User: The target is a DUF1857-domain-containing protein from Basidiomycota.

Target sequence: MASFAATVLINPEGASPVLTEEQVWRGLQFKGRNPKEFVPMITSAEVLKETDEGSKYTRKVSFGGSPPINETIQEYEPSMVYFEMETGTRVTNVVSYNEKDELLLTFTFSNGIPGIQGDRPSSKELNGKIGAAVAHSVEVIRKMVQEGKL

Starting minibinder sequence: SKEELEALQEEQRELSRDGMFALFFDYVEEKYKTGSPEAKKKFDRQLAKVIELSKKVDEALQEEIDAQ

Co-folded model of the target and the binder:
């Protein structure tokens, strides 16, 4: 089962607006409950069960109307969202800082990566795919902040 | 017919979640690296097929229920 982690700088040179830790965290919370805004093949999402004042929940998601899949989400505000996919894949979304106090966003995958079958691709190939997915999530969050939705 | 429903359901199983994720990763990678729309077009076409197939499965299922 393949595993990988990819990191991007949240506010690269020229980023506008510059995202704060709080804005990024609220964006990740929104993504967990509204995944279609980030992953367009998820055509419906429904939160089924919440505990721990909303920091732990199960969601039922479908892809183009196909039979739904359950996922369990655990939030560790303001730093990490942990996903357990029904398929056994475990995902984290981690907000961290580098030595220059710059914000980073990391996605980790363990026990399988959706869309990756057979022999594990090289780390360079995986970074091209997964790193772009991380950058895409940051782009969606930045756009939402620009639009006053966050 | 039951045969039509079963054929559509088999096609639905063959259009896998993993396949959609693979196309999504291609789309974001191409967007990030070049800005080219080609991988997005492929993703959009496949998503449209998955949505249409789901509708056909629903219709075929309802026809079998109505025939009961």
């Amino acid at each position: 089962m393949a595993s990988f982690a990819a990191t991007v700088l949240i506010n690269p040179e020229g980023a506008s607006p510059v995202l704060t830790e709080e804005q990024v965290w609220r964006g990740l919370q929104f993504k967990g409950r509204n995944p279609k805004e980030f992953v367009p093949m998820i055509t419906s999402a429904e939160v089924l069960k919440e505990t721990d004042e909303g920091s732990k929940y199960t969601r039922k998601v479908s892809f183009g109307g196909s039979p739904p899949i359950n996922e369990t989400i655990q939030e560790y505000e303001p730093s990490m969202v942990y996903f357990e996919m029904e398929t056994g894949t475990r995902v984290t979304n981690v907000v961290s800082y580098n030595e220059k106090d710059e914000l980073l966003l990391t996605f980790t995958f363990s026990n399988g990566i959706p869309g990756i079958q057979g022999d594990r691709p090289s780390s360079k190939e995986l970074n091209g795919k997964i790193g772009a997915a991380v950058a895409h999530s940051v782009e969606v969050i930045r756009k939402m902040v620009q639009e006053g939705k966050l | 017919s039951k045969e039509e429903l079963e054929a559509l359901q088999e096609e639905q199983r063959e259009l896998s979640r993993d396949g959609m994720f693979a196309l999504f990763f291609d789309y974001v990678e191409e967007k990030y690296k070049t800005g080219s729309p080609e991988a997005k077009k492929k993703f959009d076409r496949q998503l449209a097929k998955v949505i249409e197939l789901s509708k056909k499965v629903d219709e075929a299922l309802q026809e079998e229920i109505d025939a009961q």

Reply: All structures and binding effects discussed here are computed, not measured.

User: What does R17F+K33Q do to the binder in the first trial?

Reply: Predicted binding is about the same, so the starting design remains the running best. On the binder's first helix, R17 lies against target F63 and I69 and forms a salt bridge with E71. F17 gives up that bridge but also reaches target M85, T87 and P114, possibly an even trade of charge pairing for nonpolar contact. K33Q removes only a glancing touch on target G128.

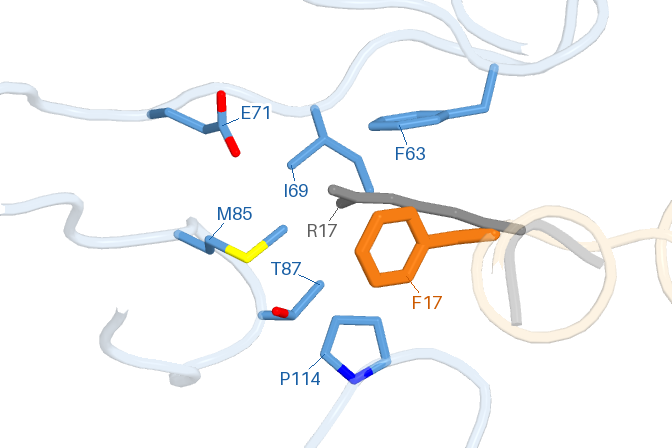
R17F, with the old side chain in gray, the new in orange, and target residues including F63, I69 and E71 in blue. Only one of the repeated predictions is pictured each time, with dashes for its possible hydrogen bonds; the description keeps to bonds found in a majority of the models.

User: How does D18E+V28P fare?

Reply: It brings a large predicted loss. Binder D18 hydrogen-bonds to target G115 and Q117, while V28 rests against the target helix at A132, A133 and H136. The variant cannot be placed reliably. Proline lacks the backbone hydrogen a helix needs, so it plausibly distorts the binding helix.

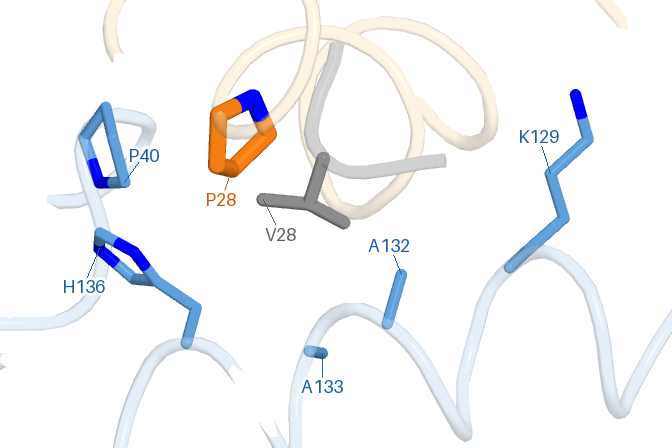
V28P beside target A132, A133 and H136.

User: And D18E+F21W?

Reply: This design is predicted to bind more tightly and becomes the running best. Binder W21 keeps the phenylalanine's contacts with target M41, F63 and P114 and adds V39. Binder E18 preserves the hydrogen bonds to the target's G115 backbone and Q117. The larger ring may fill this hydrophobic patch better, though the trial does not separate the substitutions.

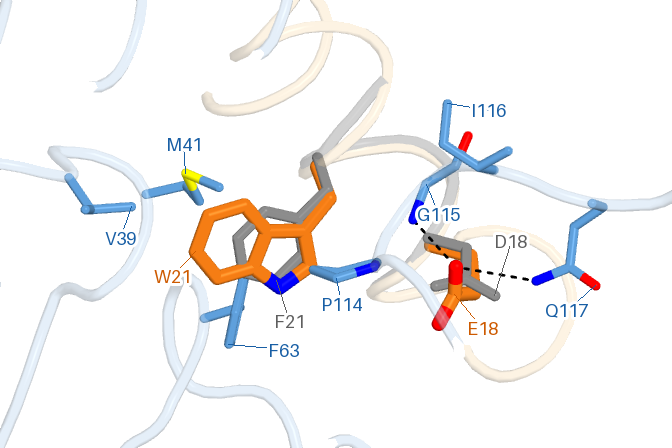
D18E+F21W with target V39, M41, F63, P114, G115 and Q117.

User: What happens with F25P+E29M?

Reply: The pair is predicted to be severely damaging. In the running best, F25 sits against target K129, I130 and A133, and E29 forms a salt bridge with K129. No dependable pose emerges for the variant, but losing both the ring and the charge while putting proline into a helix could account for the result.

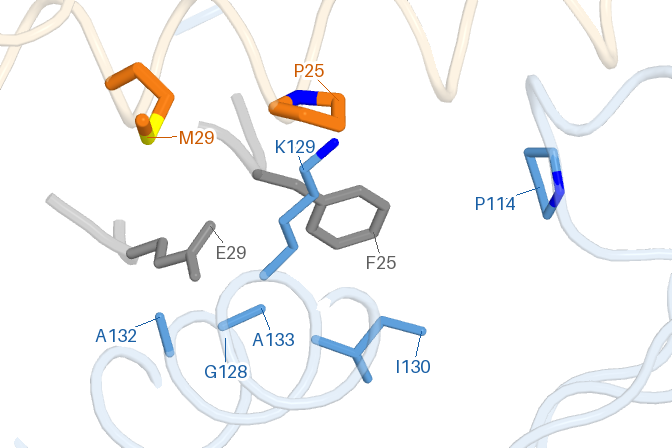
F25P+E29M near target G128, K129, I130 and A133.

User: What about A22R+F25D?

Reply: Binding is predicted to be far weaker, and the binder's placement is uncertain. Its small A22 fits against target G115, where arginine may be crowded. Aspartate at binder position 25 would bring a charge toward nonpolar target I130 and A133, and burying a charge is usually costly.

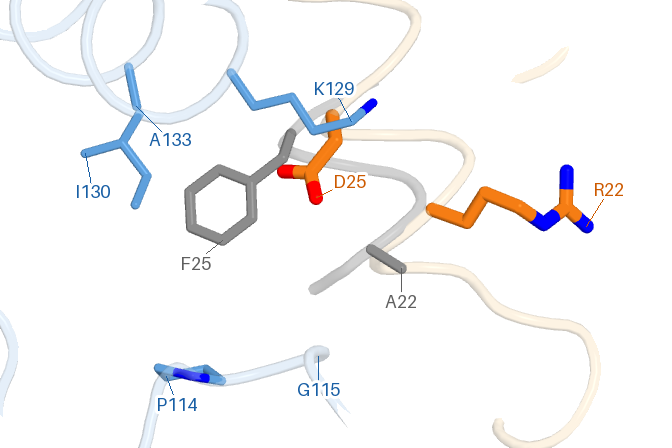
A22R+F25D with target G115, K129, I130 and A133.

User: How does W21F+Y32R compare?

Reply: It is predicted to be tolerated, with no clear change, and is not carried forward. Binder F21 loses target V39. Binder R32 keeps target A132 and A135 but drops the tyrosine's backbone hydrogen bonds and its contacts with H136 and E139. Meanwhile, binder E18 settles against target Q117. Either tryptophan's advantage is modest or R32 offsets its removal.

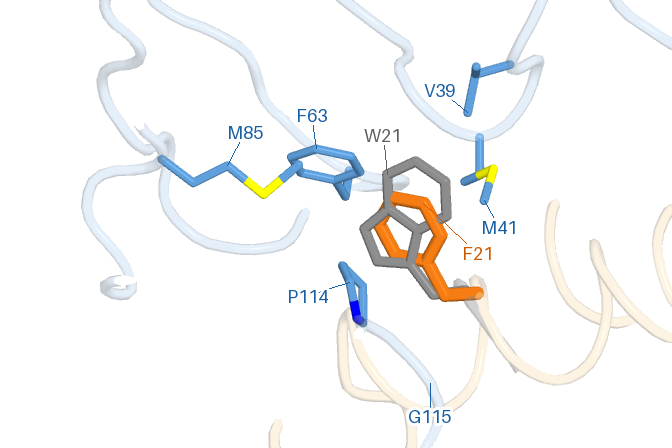
W21F among target V39, M41, F63 and P114.

User: What comes of M20Y+F25L?

Reply: A predicted loss. Binder Y20 touches target M41 and F63, as methionine does. Binder L25 keeps target K129 and I130 but exchanges A133 for G115 and I116. On the binder's second helix, I51 and S54 lose target G64 and G65, although a few contacts form elsewhere. Leucine may seat the binder less well than phenylalanine, but Y20 could contribute too.

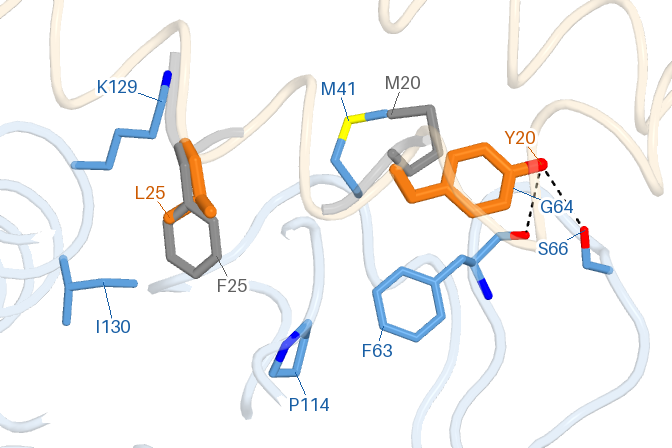
M20Y+F25L with target M41, F63, K129 and I130.

User: And F43L+L47H, on the second helix?

Reply: This variant is predicted to bind much more weakly. Binder F43 covers target P40 and M41, whereas the smaller L43 makes no lasting contact. H47 retains the leucine's contact with target M41 and adds T43, but puts a polar ring beside a greasy side chain. Together they probably weaken the hydrophobic cover over this target loop.

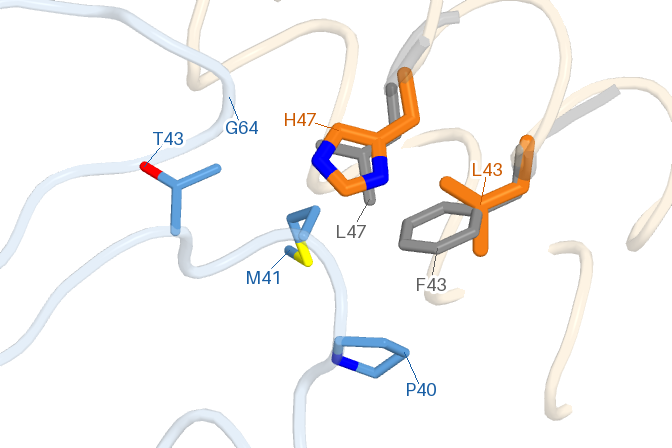
F43L+L47H beside target P40, M41 and T43.

User: What does E29V+F43N do?

Reply: The predicted loss is large. Binder V29 still touches target K129 but cannot form the salt bridge. N43 leaves target P40 and M41 and hydrogen-bonds to K129 instead, suggesting that the binder has shifted. Although new contacts appear elsewhere, binder W21 loses target M41, F25 loses target A133, and D26 loses its bridge to target K129.

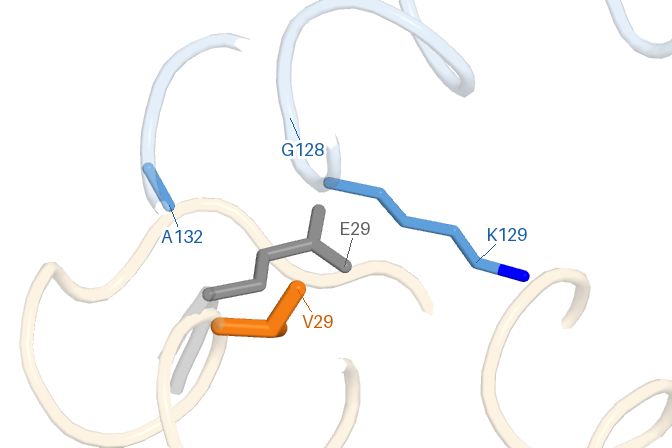
E29V with target G128, K129 and A132.

User: How about W21G+V50F?

Reply: It is predicted to be highly damaging, leaving no trustworthy bound structure. Glycine removes the ring that meets target V39, M41, F63 and P114, and tends to loosen helices. Binder V50 lies against target G64, where phenylalanine may not fit. Either substitution could be responsible.

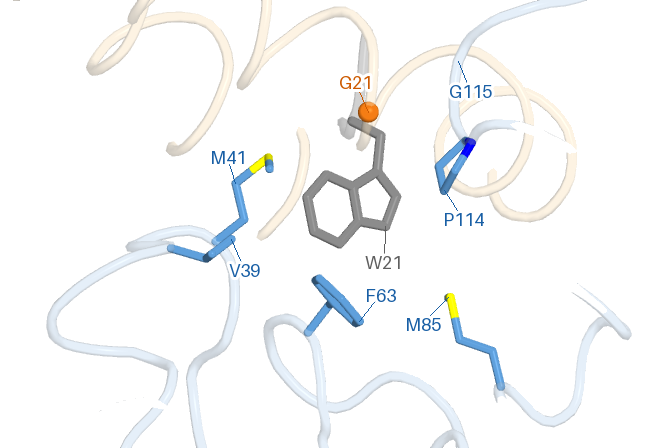
W21G among target V39, M41, F63 and P114.

User: What is the outcome of E29D+Y32R?

Reply: A predicted gain, so both join D18E+F21W in the running best. The shorter D29 stays against target G128 and K129 without the salt bridge. R32 again keeps target A132 and A135 while shedding the tyrosine's other interactions. These contacts do not explain the gain, but they suggest the lost bridge and hydrogen bonds are dispensable.

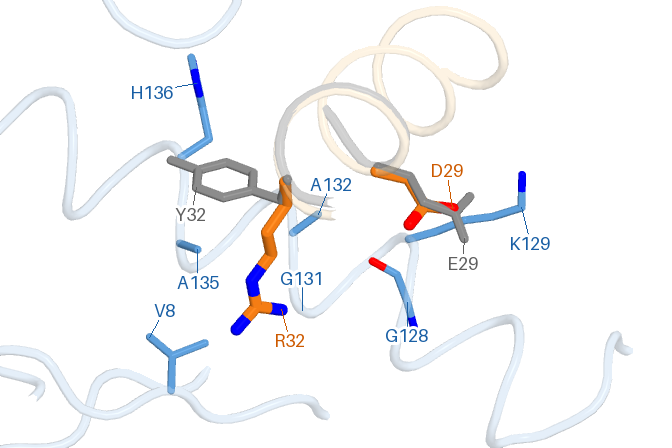
E29D+Y32R with target G128, K129, A132 and A135.

User: How does M20R+F25V turn out?

Reply: Much weaker binding is predicted, and the new contacts cannot be assigned reliably. Binder M20 touches target M41, a nonpolar neighbor that may suit arginine poorly. Binder F25 spans target P114, K129, I130 and A133; valine is probably too short for that, and is less comfortable in a helix.

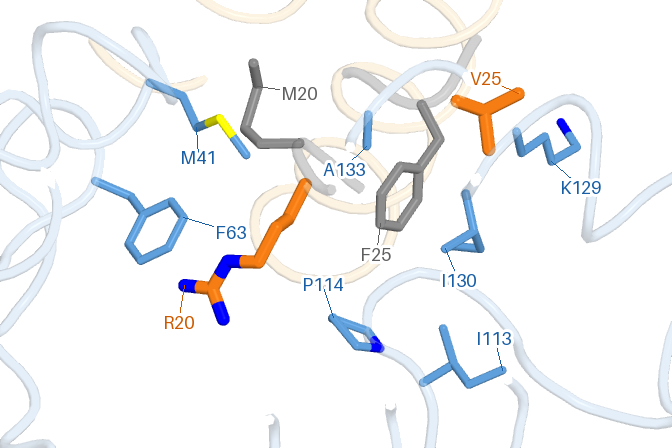
M20R+F25V laid onto the earlier design's pose, near target M41, P114, K129 and I130.

User: And R45K+K49E?

Reply: The pair is predicted to be neutral, and the running best stands. Neither second-helix position engages the target steadily before or after, which may be why even a charge reversal is tolerated.

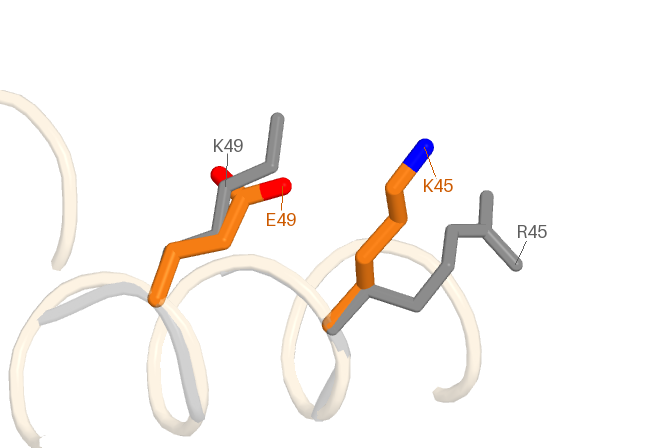
R45K+K49E, with no target residue close enough to draw.

User: What about G19K+A60E?

Reply: This pair is predicted to be advantageous and enters the running best. Neither position has a lasting target contact with its old or new residue. Elsewhere, binder R13 gains target P67, and R17 and M20 gain target F63, while binder Q12 and S16 lose target S66 and D29 loses target G128. The effect appears indirect: replacing glycine may steady the first helix, though A60E could also matter.

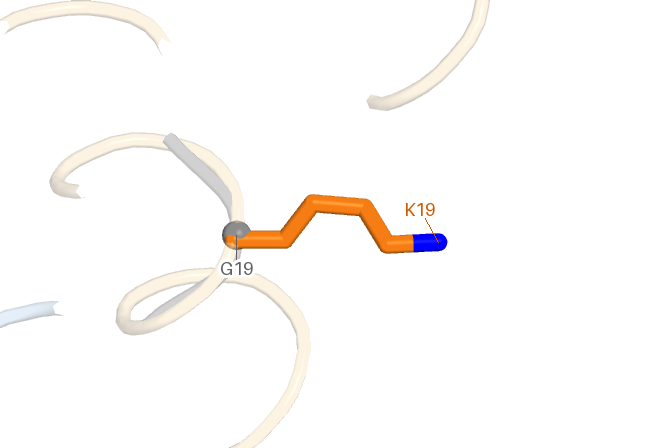
G19K, with no target residue near enough to show.

User: What does F25T+V28I give?

Reply: It gives a predicted loss. Binder T25 keeps only target K129, losing P114, I130 and A133. I28 holds target A132 but loses A133 and H136, and binder K31 no longer hydrogen-bonds to H136. A smaller, polar residue at 25 and a bulkier one at 28 seem to match the target helix less closely.

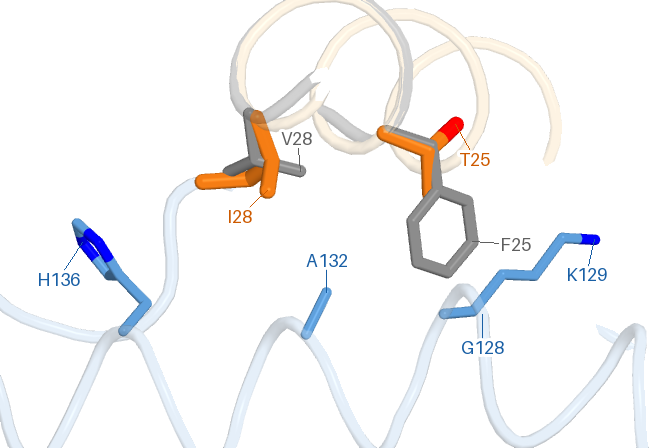
F25T+V28I, with the old binder laid onto the new pose, beside target K129, A132 and H136.

User: And F24Y+F25Q?

Reply: The design is predicted to bind far more weakly, with no well-defined pose. Binder F24 nestles among target P40, M41 and H136, where an added hydroxyl might lack room or a partner. Q25 puts a polar amide in place of the neighboring ring, so F24Y cannot be judged alone.

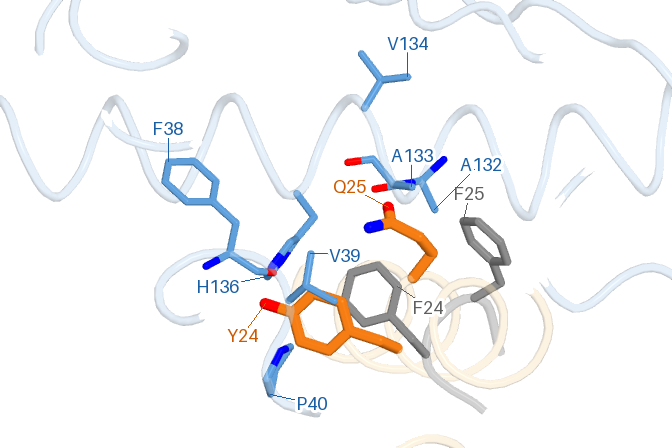
F24Y+F25Q laid onto the earlier design's pose, near target P40, A133 and H136.

User: Which design is best overall?

Reply: The one carrying D18E+G19K+F21W+E29D+Y32R+A60E, which is predicted to bind much more tightly than the start and has a confidently modelled interface.

Final sequence: SKEELEALQEEQRELSREKMWALFFDYVDEKRKTGSPEAKKKFDRQLAKVIELSKKVDEELQEEIDAQ

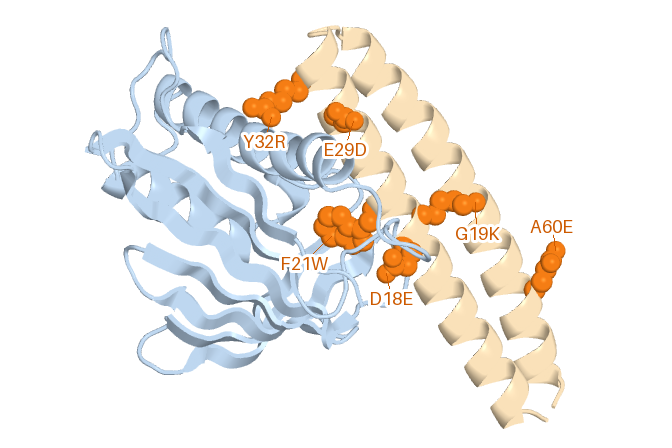
The final complex, with the target pale blue, the binder pale orange and side chains that differ from the start as orange spheres.

User: What does this target want from a binder?

Reply: The predictions favor an unbroken first helix with a hydrophobic, aromatic face, though paired substitutions make each position's role an inference. Binder M20 and an aromatic residue at 21, tryptophan in the best design, cover the patch around target M41 and F63. Binder F24, F25 and a compact V28 extend that face along the target helix from K129 to H136. Every trial replacing F25 brings a predicted loss, even with leucine. On the second helix, nonpolar F43 and L47 are favored over target P40 and M41.

Polar residues suit the edges: binder E18 hydrogen-bonds to target G115, D26 pairs with target K129, and K31 hydrogen-bonds to target H136. Binder positions 17, 29 and 32 allow some variation, and positions away from the target, such as 19 and 60, may offer indirect gains. The predictions argue against introducing proline or glycine into the binding face, shrinking its aromatic anchors to small side chains, or placing polar or charged groups in the hydrophobic center.